The binder, a nanobody, covers a helical surface of a molybdate transport system regulatory protein from Cytophagales, where nonpolar side chains lie among charged ones. All structures and effects on binding described here are computed, and none has been tested experimentally.

Target sequence: MAYKVKSRLWLESDEEMLLGMGRLRLLKALQVCGSISGAAKELGMSYRKAWHLIDSSNSHSKQPLVEKSTGGKNGGGAKLTPYGEKLLSNFEHLAAKCETFLEEEMDKMDWS

Starting binder sequence: EVQLVESGGGLVQAGGSLRLSCVASGIKYFPYSHAWYRQPPGNERDWVATISFFLTLYADSVKGRFTVSRDNAKNTLYLQMNSLEPEDTATYYCWDDPNKIWGQGTLVTVSS

The predicted pose of the binder on its target:
Amino acid sequence: MAYKVKSRLWLESDEEMLLGMGRLRLLKALQVCGSISGAAKELGMSYRKAWHLIDSSNSHSKQPLVEKSTGGKNGGGAKLTPYGEKLLSNFEHLAAKCETFLEEEMDKMDWS
Amino acid sequence: EVQLVESGGGLVQAGGSLRLSCVASGIKYFPYSHAWYRQPPGNERDWVATISFFLTLYADSVKGRFTVSRDNAKNTLYLQMNSLEPEDTATYYCWDDPNKIWGQGTLVTVSS
């Protein structure tokens, strides 16, 4: 039997949640799908919930994380801004390093 | 300098299987976000699958037939392709999202 360490990370701005795992999954799905409705479908959440999470994240960030990708006849979806892509990448890096660090420290300790 | 090298492409009959590999070199640890793309002859590069810290996603055209995976110890990304169809014929590329780097590609040809 082996113990496994778990953690939860989120970013805050002005004591409000900016990015946690739920919002990060949504932003990543949006990056891939190119639309809020596609991202919501992939994650099994309603379009309204997806939109509210995105809008909340935009209002608490220093720059918008998501913008319309409108153009031409068909209208458009949504996409991450360059700032949104940077934050998503930074948090992914941070979260992964945190997970690795915790696992390594667990291995150094006596849990018997 | 980071480089990506795909391998495992070749000629296969419809209904067959192939496993593609993408080996990353010039790094000490494997970045977290990667994707597979494919370029059919005479067409644009299309997204196939994404694997990240947060989630794994597939294009509808390959869902249920293709599986992306990682081996961090070997700095290798895999694409298992089952139930191949002639429409899967393309040059397959891996993409390292953190470094914004493409591999050179590996050709997959699916015959009737």

Initially, the binder's CDR2 residues Phe53, Phe54, Leu55 and Leu57 lie across target residues including Met21, Arg25, Ala29 and Ala95. In CDR1, Ser33 hydrogen-bonds to target Lys28 and Glu92. From the framework, Trp47 rests on target Val32 and Lys63 pairs with target Glu42. Each design mutates the incumbent, the best binder so far, and is compared with it.

Applied to this binder, Tyr32Phe/Phe54Thr is predicted to be detrimental to binding. CDR1 position 32 keeps its contact with target Ala96. Thr54 retains target Leu24 and Arg25 but gives up Met21, Lys28, Leu88, Phe91 and Glu92. A polar side chain may suit this largely nonpolar site poorly, although the mutations' effects cannot be separated.

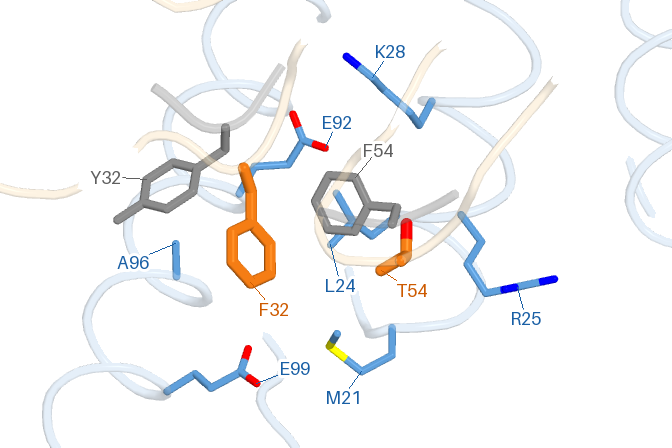
Tyr32Phe/Phe54Thr near target Met21, Leu24, Arg25 and Ala96, with old side chains gray, new ones orange and target residues blue. Each close-up shows one of several predicted models, with close polar atoms joined by dashes; the discussion ignores those that don't recur across predictions.

The predicted effect of Phe53Glu is that binding gets neither stronger nor weaker. Phe53 lies against target Met21, Glu92, Ala95 and Glu99, whereas the glutamate only grazes target Lys4 in a shifted pose. New contacts from binder Phe30 and Pro31 to target Glu99, Glu103 and Ala96 may compensate. The starting design remains the incumbent.

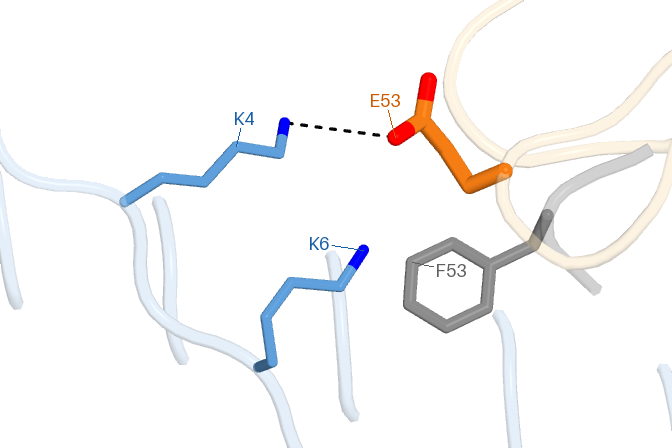
Phe53Glu near target Lys4 and Lys6, with the old binder superimposed on the new pose.

Once Phe53Arg/Leu55Trp is made, the binder is expected to grip the target far more loosely than the incumbent does. The pair replaces both the Phe53 ring and a leucine resting on target Arg25, Lys28 and Ala29. No reliable pose emerges, so contacts cannot explain the loss.

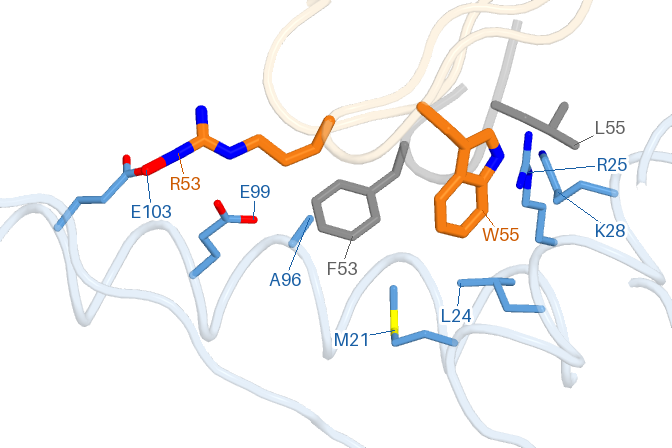
Phe53Arg/Leu55Trp with target Met21, Arg25, Lys28 and Glu99.

With Asp97Ser in CDR3, the modeled binder engages the target less readily. The aspartate only brushes target Lys28, the serine has no stable contact, and binder Phe53 loses its backbone hydrogen bond to target Glu92. Lost attraction to the lysine may contribute, and Asp97 stays.

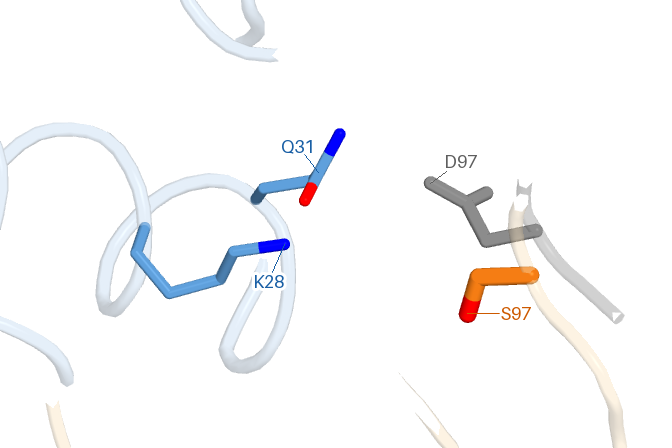
Asp97Ser near target Lys28 and Gln31.

Leu55Gln/Pro98Tyr is predicted to benefit binding. Gln55 stays against target Arg25 and hydrogen-bonds to its backbone, which a leucine side chain cannot do. In CDR3, Tyr98 reaches target His93, where proline had no lasting contact. Binder Ser33 also gains a backbone hydrogen bond to target Glu92. Either mutation could account for the gain, and both are carried forward.

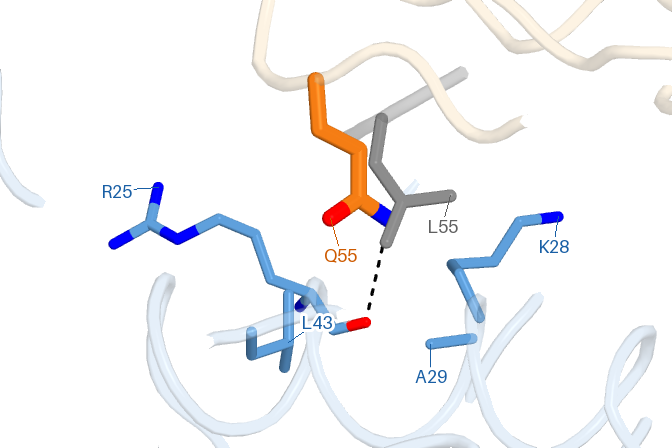
Leu55Gln near target Arg25, Lys28, Ala29 and Leu43.

The predicted effect of Tyr98Thr is to weaken binding. Threonine loses the packing against target His93 and only skims Ser89 and Glu92, suggesting that it is too short to replace the ring. A new salt bridge between binder Lys100 and target Glu85 does not make up the difference, and Tyr98 is retained.

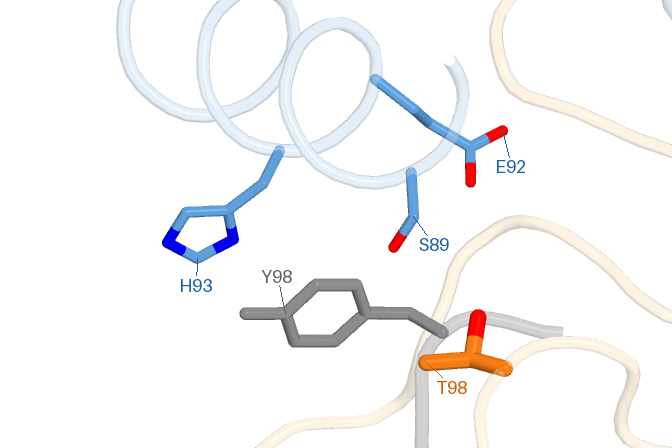
Tyr98Thr near target Ser89, Glu92 and His93.

Once Pro31Arg/Phe53Leu is made, the binder is expected to grip more tightly than the incumbent. In CDR1, a proline with only marginal contact gives way to an arginine that forms salt bridges with target Glu99 and Glu103. Leu53 remains nonpolar, fits against target Glu92, Ala95 and Ala96, and restores the backbone hydrogen bond to Glu92. Charge pairing plausibly helps, though this design does not isolate it. Both mutations join the incumbent.

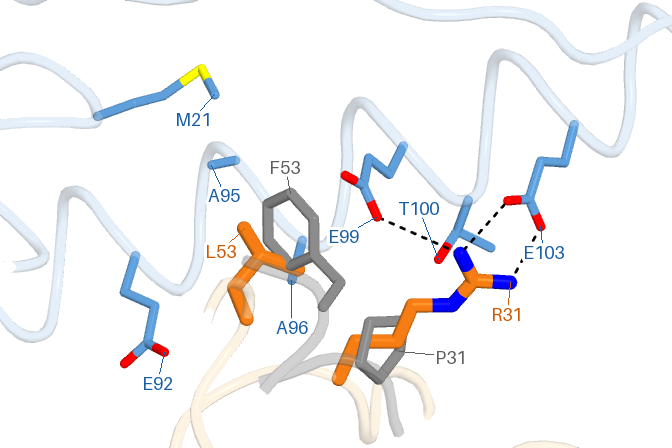
Pro31Arg/Phe53Leu near target Glu92, Ala95, Ala96, Glu99 and Glu103.

Carrying Tyr98Arg, the binder is predicted to bind much less readily. Tyrosine rests on target Ser89 and His93, and arginine hydrogen-bonds to both. Elsewhere, binder Tyr29 leaves target Lys97 and Thr100, and Leu53 loses its backbone bond to target Glu92. The new bonds apparently cannot offset these losses and the missing ring, so tyrosine stays.

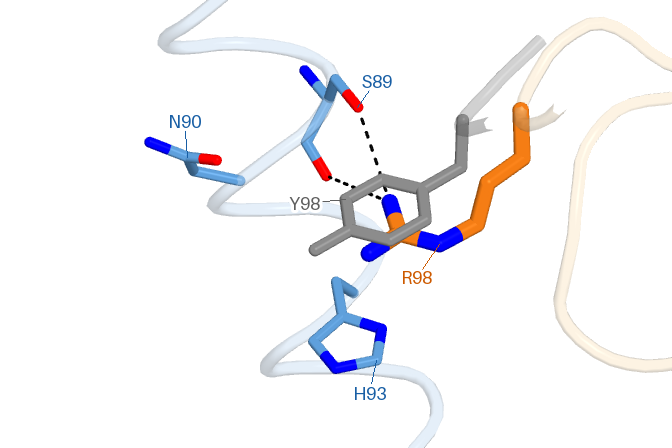
Tyr98Arg near target Ser89, Asn90 and His93.

Applied to the incumbent, Ser33Met is predicted to be highly detrimental. Serine hydrogen-bonds to target Lys28 and Glu92, while the methionine design cannot be placed with confidence. A longer side chain without a hydroxyl probably fits poorly between these charged partners, and the mutation is discarded.

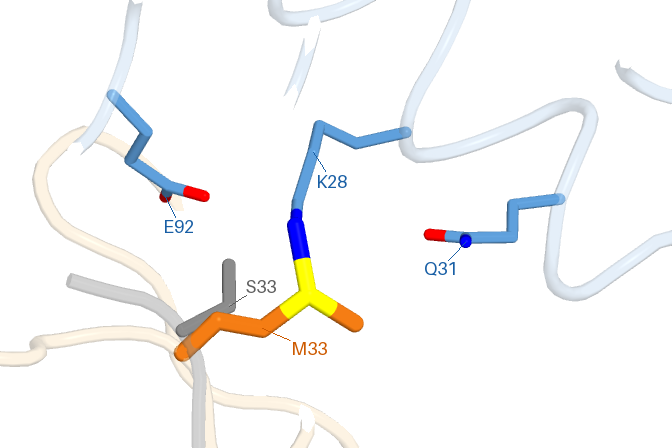
Ser33Met with target Lys28, Gln31 and Glu92.

The expected effect of Arg31Glu is that binding gets much weaker. The salt bridges to target Glu99 and Glu103 give way to a hydrogen bond with Thr100. Glutamate presumably repels this acidic patch, which supports a role for positive charge at binder position 31. Arginine is kept.

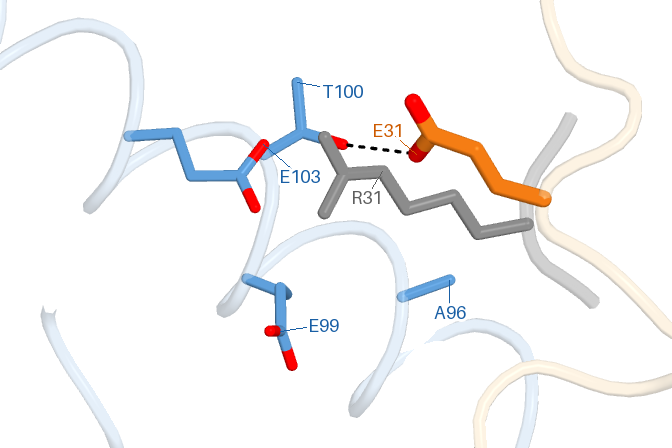
Arg31Glu near target Glu99, Thr100 and Glu103.

With Tyr29Asn/Tyr32Asn in CDR1, the expected grip is about as tight as the incumbent's. Position 29 trades packing against target Lys97 and Thr100 for hydrogen bonds to Thr100 and the Ala96 backbone. Position 32 leaves target Glu92 but stays on His93 and hydrogen-bonds to it. Polar bonds seem to balance the lost ring contacts, and the incumbent is unchanged.

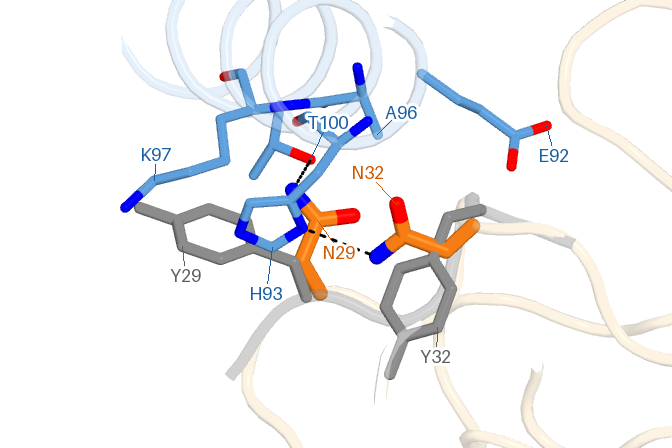
Tyr29Asn/Tyr32Asn near target Glu92, His93, Ala96, Lys97 and Thr100.

Given Phe54Val, the modeled binder binds the target more readily. Valine keeps target Leu24 and Arg25 while releasing Met21, and the neighboring binder Leu53 gains contact with target Leu24 and Glu99. A compact nonpolar side chain may let the loop settle more closely. This design becomes the incumbent.

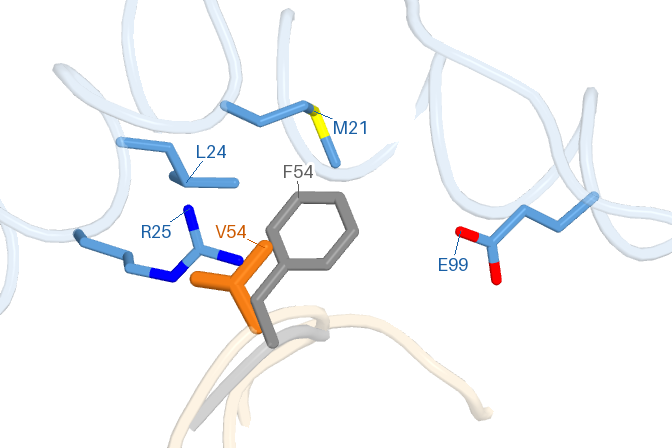
Phe54Val near target Met21, Leu24, Arg25 and Glu99.

Tyr29Phe/Gln55Ile is predicted to be strongly detrimental to binding. Phe29 preserves the contacts with target Lys97 and Thr100. Ile55 touches target Arg25 and Leu43 but lacks the amide that bonded to the Arg25 backbone. Loss of that bond is a plausible cause, although neither mutation is tested alone and other packing is also lost. Neither is kept.

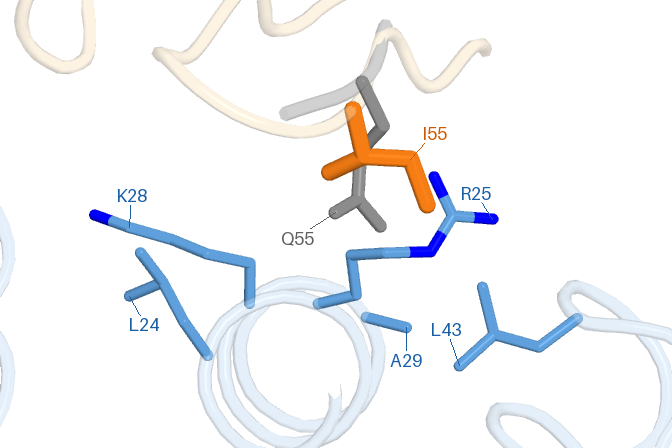
Gln55Ile near target Arg25, Lys28, Ala29 and Leu43.

The computed effect of Tyr29Gln is little change in binding. Glutamine maintains the contacts with target Lys97 and Thr100, adds Ala96 and hydrogen-bonds to His93. An aromatic ring appears dispensable here, but the added contacts bring no clear advantage, and the incumbent keeps Tyr29.

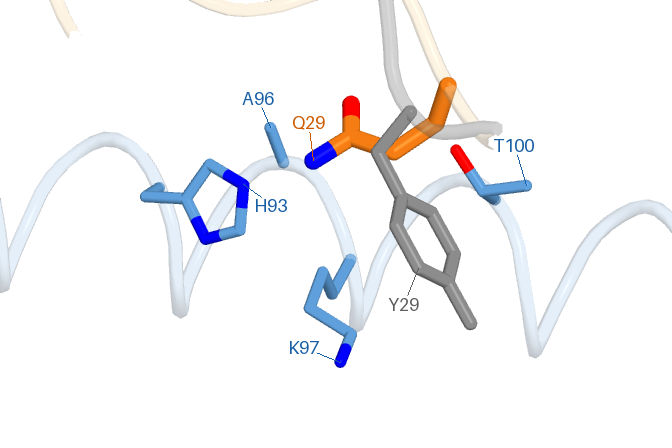
Tyr29Gln near target His93, Ala96, Lys97 and Thr100.

Once Asp97Ser is made in the present incumbent, the binder is expected to grip far more loosely. Asp97 by now forms a salt bridge with target Lys28, despite lying near the like-charged Glu92, whereas serine scarcely reaches the lysine. Losing an established bridge may explain why the mutation costs more than it did in the starting design. Aspartate is retained.

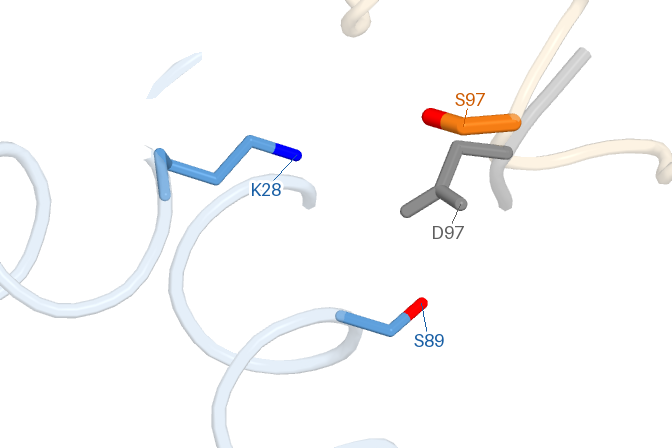
Asp97Ser near target Lys28 and Ser89.

Bearing Ser52Arg/Tyr98Pro, the binder is predicted to bind far less readily. In the incumbent, Ser52 of CDR2 lightly touches target Glu92, and Tyr98 lies against target Ser89 and His93. The new design has no dependable pose, so crowding by arginine and loss of the ring are only possible explanations. It is set aside.

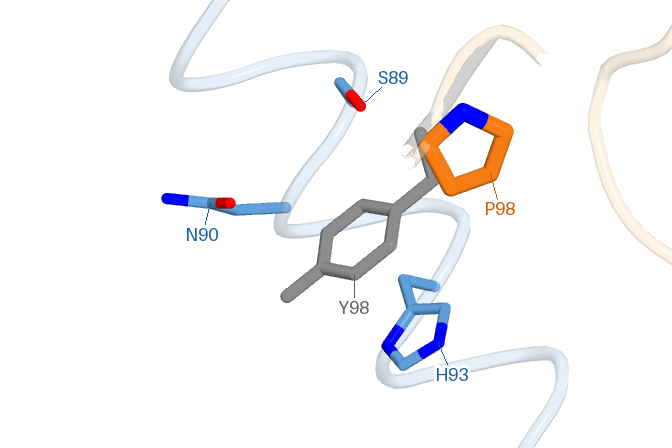
Tyr98Pro near target Ser89, Asn90 and His93, with the variant superimposed on the earlier design's pose.

The best design overall carries Pro31Arg/Phe53Leu/Phe54Val/Leu55Gln/Pro98Tyr. Its interface is modeled with confidence, and its predicted binding is far better than that of the starting design.

Final binder sequence: EVQLVESGGGLVQAGGSLRLSCVASGIKYFRYSHAWYRQPPGNERDWVATISLVQTLYADSVKGRFTVSRDNAKNTLYLQMNSLEPEDTATYYCWDDYNKIWGQGTLVTVSS

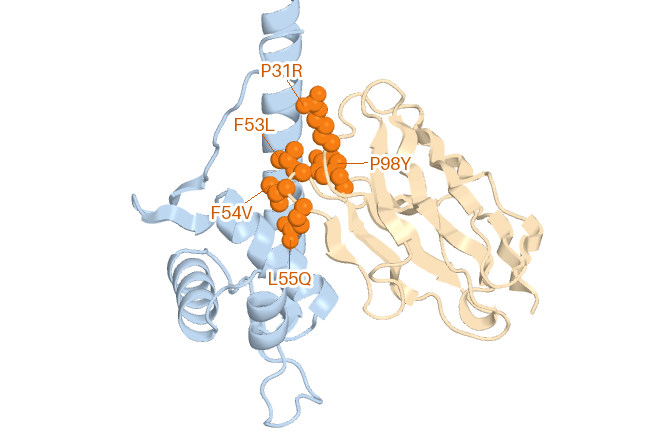
The final complex, with the target pale blue, the binder pale orange and side chains that differ from the start as orange spheres.

Against this target, the predictions favor a compact nonpolar center surrounded by matched polar contacts. Binder Leu53 and Val54 together cover target Met21, Leu24, Arg25, Ala95 and Ala96, while binder Trp47 and Leu57 cover target Val32. Around them, the preferred binder has a positive charge at 31 for target Glu99 and Glu103, a small hydroxyl side chain at 33 for target Lys28 and Glu92, and an acidic residue at 97 for that same lysine. An aromatic ring at 98 suits target His93, and an amide at 55 appears to suit the target's Arg25 backbone, though that evidence comes from paired mutations. Binder positions 29 and 32 tolerate the amide side chains tried.

The predictions disfavor negative charge at binder position 31, methionine at 33, serine at 97, and threonine or arginine at 98. Additional hydrogen bonds do not by themselves improve predicted binding, particularly when packing or a salt bridge is lost in exchange.